Tuning a minibinder against an AraC family regulator

The target was an AraC family transcriptional regulator from a Betaproteobacteria bacterium, and the sequence used may be just one domain of it. The binder was a 68-residue miniprotein.

Target sequence: MSAITIETVHVKERPILCIRHIGPYQGIGLAFTALEDELAQLGIKAEAMLALYHDNPAVTPQASLRSDAAAQVCENHHIATQRLTADRIAAGRFARWIHKGPYSGLHTTWQAGYQAMHQLGLQSKGICYEEYLNDPCHTAPEDLMTAIYQQIE

Starting binder: SRRLSLLKLTRGGAMPIGFSPEDRKIFAEFFRVLAEEEDLERAEALMRRIRSERLREHAESFLELASQ

Backbone model:
């Protein structure tokens, strides 16, 4: 419904600490809760909070979907915990667009973005993820801002 | 229903960062009940137990989606 503006951006490598979520993507909040607790315990500051999505829900069973709750960090860490993994989002070119509003509306904005990418002749490759631009603890649902990234070829 | 199917397809589930541990537990159960059990009445009851007004507002947006 809403017009989607696709911005093509070069994104530098993003070092992350992440916790894997297996199951319906809507359940990723439990992984974010665990991530927040682990970072606080370790005294590690997140520069950004991200969700990485590794499987297509149209072709992968809900119980098997893989996603990561992730925190971008400013330095590499050798983390030996049961839950935290140190990883990185490789530098690359991404289509980027913005969702304004409740997280419950994200699916619609993802679909609108892929339609806009198709109209622009941009092809998806590699990874996709969300970046939460403001804090849900201090932001009303209608004022939430989420950036959506899809790696392109 | 179509609305409940859309809820299951929604990416980027709620991120409960910064809320109390107690509220985060209630919210996690709210989302499970709403998305997996599709029990709107019980989900609404859980939402009313959340102490943070802000988190209740976020929860309400999901409940409204599932109810339409």
């Amino acid at each position: 419904m809403s017009a989607i503006t696709i911005e093509t951006v070069h994104v530098k490598e993003r070092p992350i600490l992440c916790i894997r979520h297996i199951g319906p993507y809507q359940g990723i909040g439990l992984a974010f809760t665990a991530l927040e607790d682990e970072l606080a315990q370790l005294g590690i500051k997140a520069e950004a909070m991200l969700a990485l999505y590794h499987d297509n829900p149209a072709v992968t069973p809900q119980a098997s979907l893989r996603s990561d709750a992730a925190a971008q960090v400013c330095e590499n860490h050798h983390i030996a915990t049961q839950r935290l993994t140190a990883d990185r989002i490789a530098a690359g070119r991404f289509a980027r667009w913005i969702h304004k509003g409740p997280y419950s509306g994200l699916h619609t904005t993802w679909q609108a973005g892929y339609q806009a990418m198709h109209q622009l002749g941009l092809q998806s490759k590699g990874i996709c993820y969300e970046e939460y631009l403001n804090d849900p603890c201090h932001t009303a649902p209608e004022d939430l801002m989420t950036a959506i990234y899809q790696q392109i070829e | 229903s179509r609305r409940l199917s859309l809820l299951k397809l929604t990416r980027g589930g709620a991120m409960p960062i910064g809320f109390s541990p107690e509220d985060r537990k209630i919210f996690a159960e709210f989302f499970r009940v709403l998305a997996e059990e599709e029990d709107l009445e019980r989900a609404e009851a859980l939402m009313r137990r959340i102490r943070s007004e802000r988190l209740r507002e976020h929860a309400e947006s999901f409940l409204e989606l599932a109810s339409q």

The site on the target had an aromatic-rich center that included Phe32, Tyr53, Tyr103, Trp110 and Tyr132. To one side ran a helix carrying the acidic Glu36 and Asp37, and to another lay the stretch from Pro136 to Pro141. The starting binder draped a long loop across the center, with its first and third helices on the flanks. Every structure and outcome here was computed, and none was measured. Each mutant was built on the best design so far, the baseline, and compared with it.

1. The first mutant put phenylalanine in place of His58 and threonine in place of Phe62, both in the binder's third helix. His58 had hydrogen-bonded to the backbone of the target's Pro136 and Thr139 and rested against Pro141 and Leu144, while Phe62 had lain on the target's Tyr103 and Ser104. The result was a predicted loss, with no reliable placement for the binder. Phenylalanine cannot make histidine's hydrogen bonds and threonine covers far less surface than a ring, so either mutation could have been responsible.

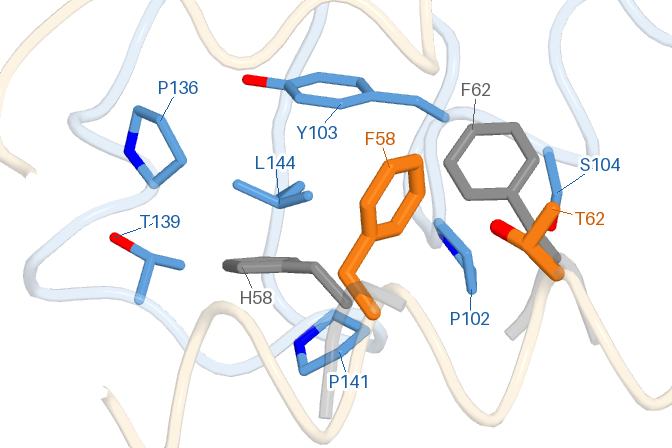
Phenylalanine in place of His58 and threonine in place of Phe62, overlaid on the baseline pose near Tyr103, Ser104, Pro136 and Thr139, with old side chains gray, new ones orange and target residues blue. Dashes in these pictures mark polar contacts in a single prediction; the description keeps to bonds found in a majority of the models.

2. Next came leucine in place of Gly13 in the loop and phenylalanine in place of Arg54 in the third helix. Gly13 had only grazed the target, near Tyr53 and Tyr103 among others, and Arg54 had leaned on the target's Cys137, Thr139 and Ala140. The pair brought a predicted loss and left the binding mode uncertain. Leucine may have crowded the loop, or a rigid ring may have been a poor substitute for arginine's long, flexible chain.

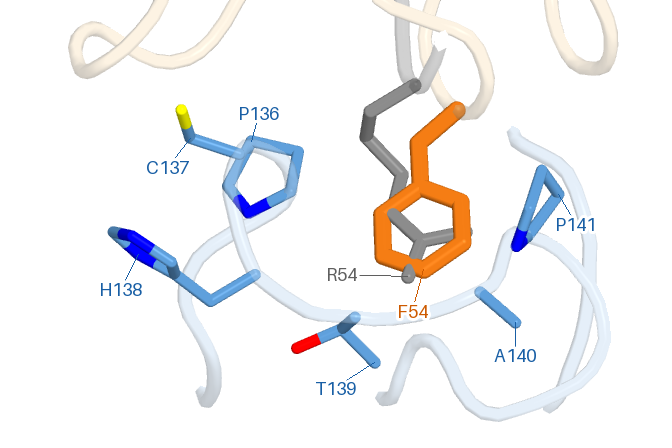
Phenylalanine in place of Arg54, beside the target's Cys137, Thr139 and Ala140.

3. This mutant had only lysine in place of His58, the binder residue that bonded to the target's backbone at Pro136 and Thr139. A large predicted loss followed, and no convincing complex formed in the model. Lysine can donate hydrogen bonds but has no ring, whereas the phenylalanine tried earlier had a ring but no donor. The niche probably suited histidine because it offered both in one compact group.

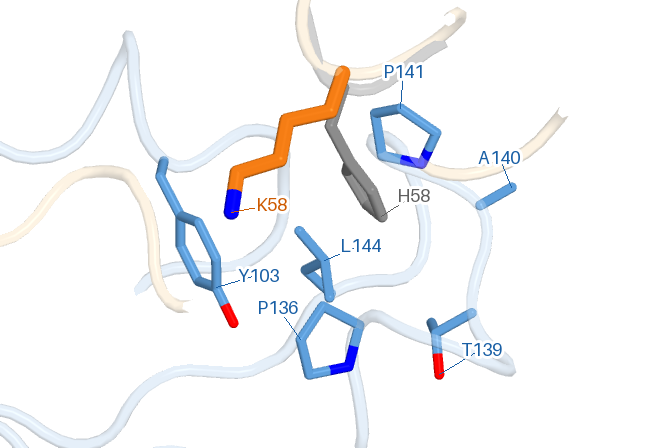
Lysine in place of His58, overlaid on the baseline pose among the target's Pro136, Thr139, Pro141 and Leu144.

4. Two loop positions changed together, with glycine in place of Thr10 and glutamine in place of Phe19. Thr10 had made a backbone hydrogen bond to the target's Gln26, and Phe19 had covered the target's Pro136 and Cys137. This was a predicted loss, without a dependable pose. Aromatic rings stack well on proline, so giving up Phe19 was a plausible cause, though the glycine's share could not be separated.

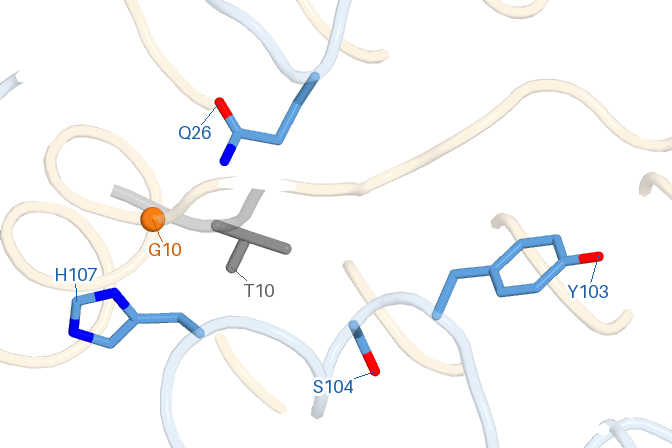
Glycine in place of Thr10, near the target's Gln26 and His107.

5. The binder received valine in place of Ile17 in the loop and valine in place of Glu57 in the third helix. Ile17 had nestled against the target's Phe32, Glu36 and Met49, and Glu57 had touched the target's Pro141. The combination registered as a predicted loss, and its position on the target was unresolved. The shorter side chain at 17 may have underfilled its patch, but valine is also a poor helix former and could have done harm at 57.

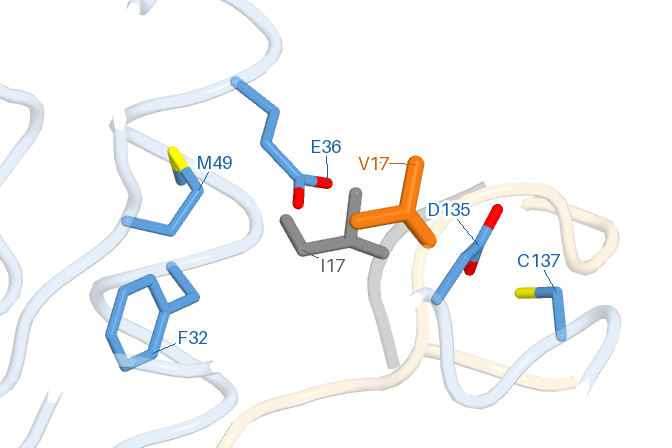
Valine in place of Ile17, facing the target's Phe32, Glu36 and Met49.

6. A single mutation set leucine in place of Ile17, again opposite the target's Phe32, Glu36 and Met49. Predicted binding was essentially unchanged, and the baseline kept its isoleucine. Leucine met the same target residues, although the binder's Leu7 dropped its backbone hydrogen bond to Gln26. The patch seemed indifferent to where a hydrophobic side chain of this size branched.

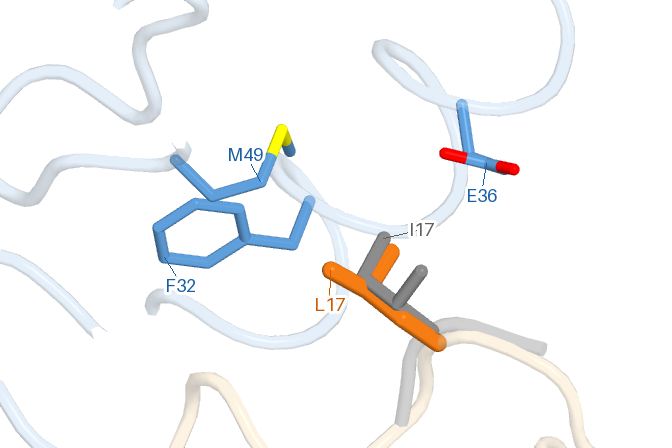
Leucine in place of Ile17, with the target's Phe32, Glu36 and Met49.

7. The same position then took methionine in place of Ile17, whose target partners had been Phe32, Glu36 and Met49. This gave a predicted gain and became the baseline. Met17 kept those partners and also reached the target's Tyr132. Elsewhere, the binder's Lys8 met His107 and its Ala35 and Glu36 met Gln26, while its Leu7 and Pro16 lost contacts. Methionine is longer and unbranched, which probably let it extend further into the aromatic center than leucine or isoleucine.

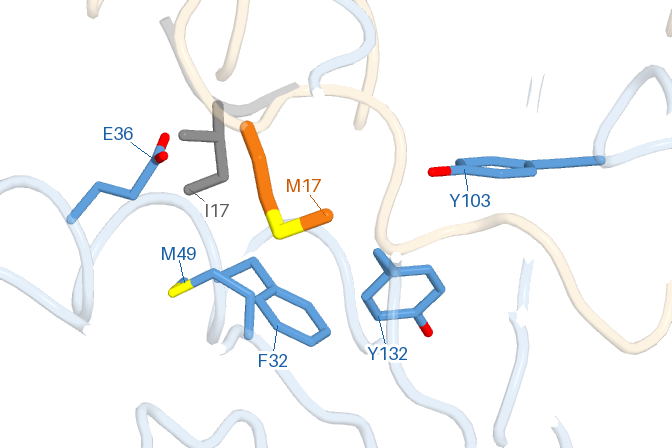
Methionine in place of Ile17, among the target's Phe32, Glu36, Met49 and Tyr132.

8. In the third helix, alanine in place of Arg54 shortened a side chain that had lain along the target's Cys137, Thr139 and Ala140. The outcome was a predicted loss. Ala54 made no lasting contact and the binder shifted. It picked up some new contacts, but its Gly18 lost a backbone hydrogen bond to the target's Glu36 and its Phe19 left Cys137. Arginine had formed no salt bridge here, so its value probably lay in its reach, which helped brace the binder against this rim.

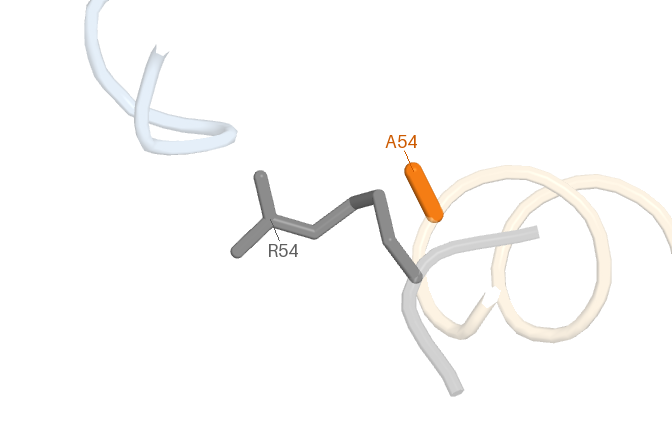
Alanine in place of Arg54, with the earlier binder overlaid on the new pose and no target residue near enough to draw.

9. This mutant carried tyrosine in place of Gly13 and glutamine in place of Pro16. Both loop residues had only brushed the target, Gly13 at Gln26, Ile28 and Gly29, and Pro16 at Gly29, Thr33 and Glu36. Together they produced a predicted loss. Tyr13 settled against the target's Ile28 and Gln16 stayed marginal. The binder's Leu9 found Pro57, but its Lys8, Ala28 and Glu36 lost contacts. Glycine allows unusual backbone angles and proline restricts them, so the loop's shape may have mattered more than added surface.

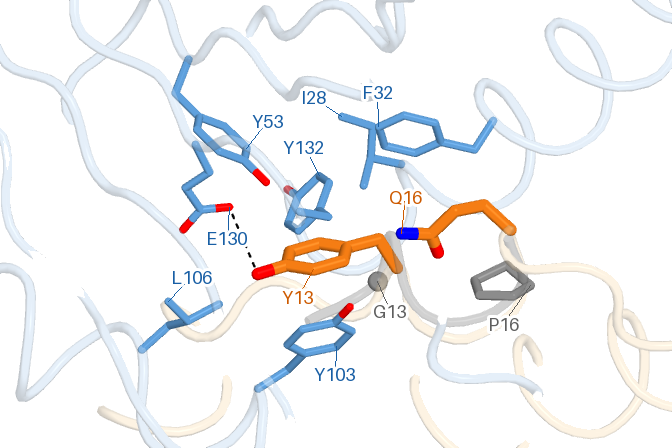
Tyrosine in place of Gly13 and glutamine in place of Pro16, with target residues including Ile28, Phe32, Tyr53 and Tyr103.

10. Proline in place of Met17 was paired with aspartate in place of Ala28 in the binder's first helix. Met17 had filled the patch by the target's Phe32, Met49 and Tyr132, and Ala28 had sat against the target's Leu30. The predicted loss was large, and the model found no trustworthy arrangement. Proline lacks methionine's reach and constrains the backbone, while aspartate would press a charge against a leucine. Either might have been enough.

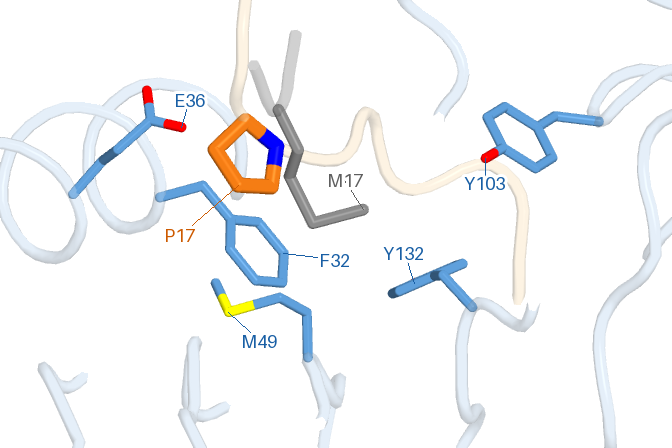
Proline in place of Met17, near the target's Phe32, Met49 and Tyr132.

11. One mutation went into each contacting helix, valine in place of Arg24 and lysine in place of Phe62. Arg24 had lain on the target's Thr33 and formed salt bridges with its Glu36 and Asp37, and Phe62 had covered the target's Tyr103 and Ser104. They led to a large predicted loss, with no clear docking position. Removing charge pairing on one flank and aromatic packing on the other may have loosened both sides at once.

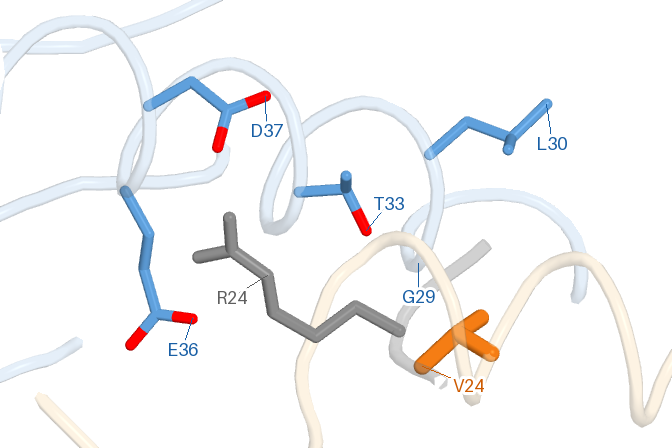
Valine in place of Arg24, overlaid on the baseline pose by the target's Thr33, Glu36 and Asp37.

12. The loop took isoleucine in place of Leu7 and histidine in place of Phe19. Leu7 had scarcely reached the target's His107, whereas Phe19 had rested on the target's Pro136 and Cys137. Here the model gave a large predicted loss and could not place the binder with confidence. Like glutamine before it, histidine made position 19 more polar. That suggested a need for a hydrophobic ring, although neither mutation was tested alone.

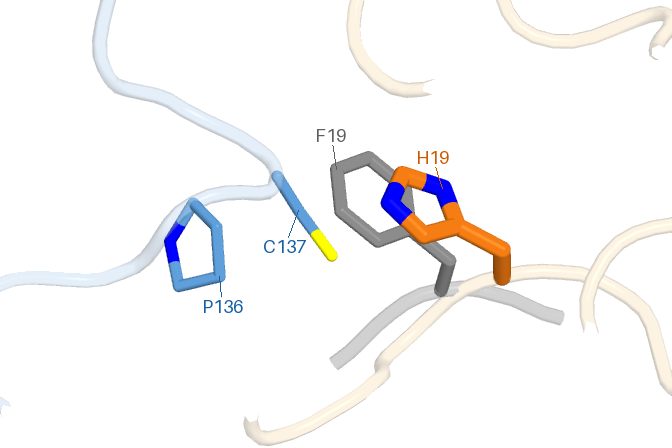
Histidine in place of Phe19, next to the target's Pro136 and Cys137.

13. This mutant had glutamine in place of Arg11 and glutamine in place of Arg24. From the loop, Arg11 had pressed against the target's Tyr53, Leu106 and Trp110, while Arg24 had paired with the target's Glu36 and Asp37. The exchange amounted to a predicted loss. Gln11 kept Tyr53 and Trp110 and traded Leu106 for Tyr25. Gln24 hydrogen-bonded to the backbone of the target's Gly29, but the salt bridges were gone. Positive charge may have been missed at either position, since it suits aromatic faces as well as acids.

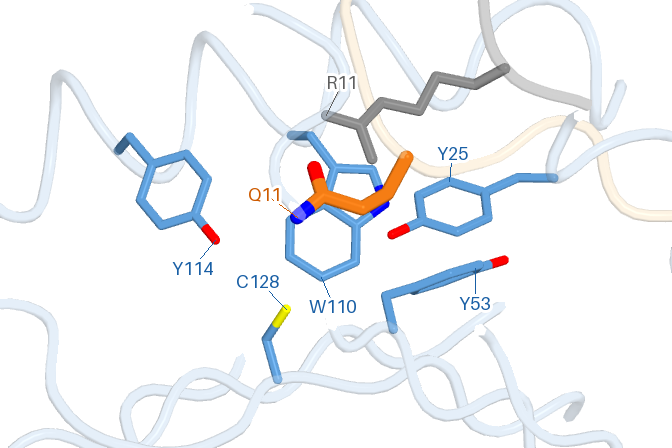
Glutamine in place of Arg11, with the earlier binder overlaid on the new pose, near the target's Tyr25, Tyr53 and Trp110.

14. Methionine in place of Ala28 came with tyrosine in place of Leu65 in the third helix. Ala28 had touched the target's Leu30, and Leu65 the target's Ser104. A predicted gain resulted, and both mutations entered the baseline. Met28 spread across Gly29 as well as Leu30, and Tyr65 stayed on Ser104, while the binder's Ala35 and Glu36 left Gln26. Larger uncharged side chains may have covered the site's edges better, but the contacts changed too little to explain much or to credit either mutation.

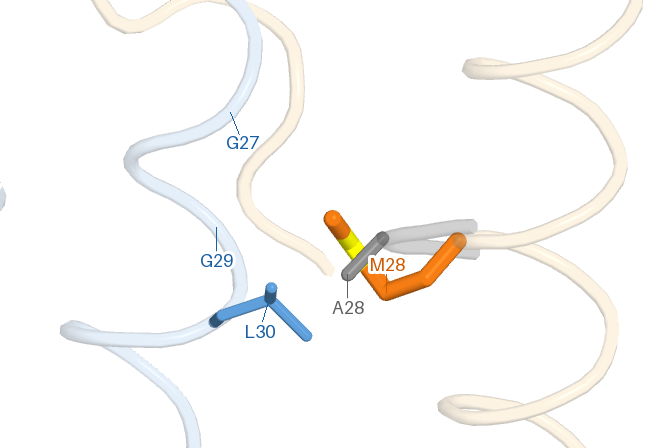
Methionine in place of Ala28, beside the target's Gly29 and Leu30.

15. The binder next had glycine in place of Thr10 and tryptophan in place of Phe62. By now Thr10 only skimmed the target's Tyr25 and Gln26, while Phe62 still lay on its Tyr103 and Ser104. The pair earned a predicted gain and was carried forward. Gly10 made a backbone hydrogen bond to Gln26, and Trp62 kept the phenylalanine's partners. The binder's Leu7 also reached Pro24, and its Arg11 added Tyr25 and Cys128. A more flexible loop, a broader ring or both may have helped. The same glycine had appeared in mutant 4, which cast more suspicion on the glutamine there, although the baselines differed.

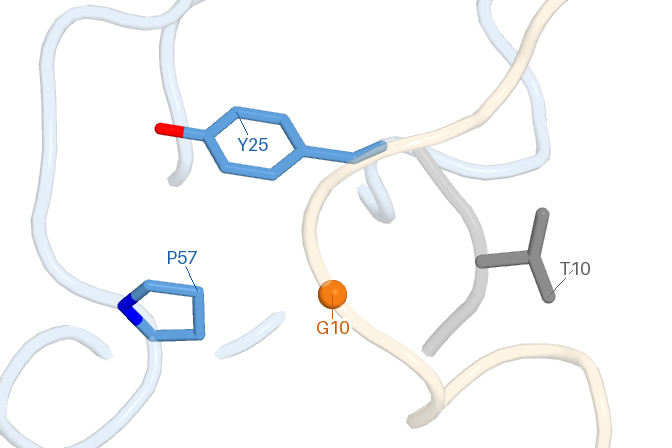
Glycine in place of Thr10, with the earlier binder overlaid on the new pose, near the target's Tyr25 and Pro57.

16. This mutant combined tyrosine in place of Lys8 with histidine in place of Trp62. Lys8, in the loop, had touched the target's Gln62, and Trp62 had covered the target's Tyr103 and Ser104. It suffered a large predicted loss, leaving no credible pose. Histidine is smaller and more polar than tryptophan, and the result echoed those with threonine and lysine at this position. Each came with another mutation, however, so Tyr8 could not be cleared.

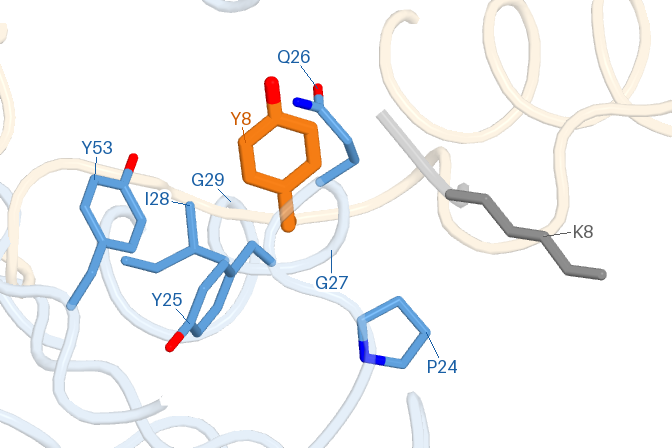
Tyrosine in place of Lys8, overlaid on the baseline pose near the target's Pro24, Tyr25 and Gln26.

The best design was mutant 15, a large predicted gain over the start with a confidently modelled interface. It carried Gly10, Met17, Met28, Trp62 and Tyr65.

Final binder: SRRLSLLKLGRGGAMPMGFSPEDRKIFMEFFRVLAEEEDLERAEALMRRIRSERLREHAESWLEYASQ

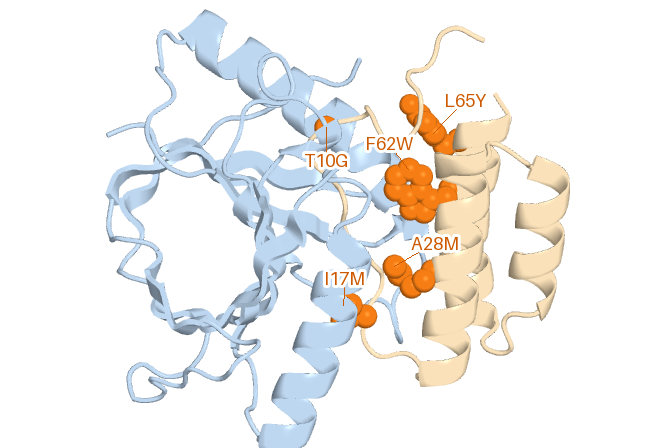
The final complex, with the target pale blue, the binder pale orange and side chains that differ from the start shown as orange spheres.

For this target, the predictions favored a glycine-rich loop that laid Arg11 against the target's Tyr53 and Trp110 and offered backbone hydrogen bonds to its Gln26, Tyr53 and Glu36. They favored a long, flexible hydrophobic residue at binder position 17, though in the final model Met17 touched Phe32 and Glu36 and the binder's Ala14 had taken over at Tyr132. The rim from Pro136 to Pro141 called for the hydrogen-bonding ring of His58 and the reach of Arg54. The calls at positions 17, 54 and 58 were the firmest, because each had a single mutation behind it.

More tentatively, the predictions favored a hydrophobic ring at 19 over the target's Pro136, arginine at 24 facing its acidic helix, methionine at 28 by its Leu30, and a large aromatic at 62 on its Tyr103. Tyrosine at 65 accompanied them and ended up hydrogen-bonded to the target's His107. The things to avoid, on the same computed evidence, were lysine at 58, alanine at 54 and, less certainly, bulk at 13, proline at 17, acid at 28, neutral side chains at 11 and 24, and smaller or more polar residues at 19 and 62.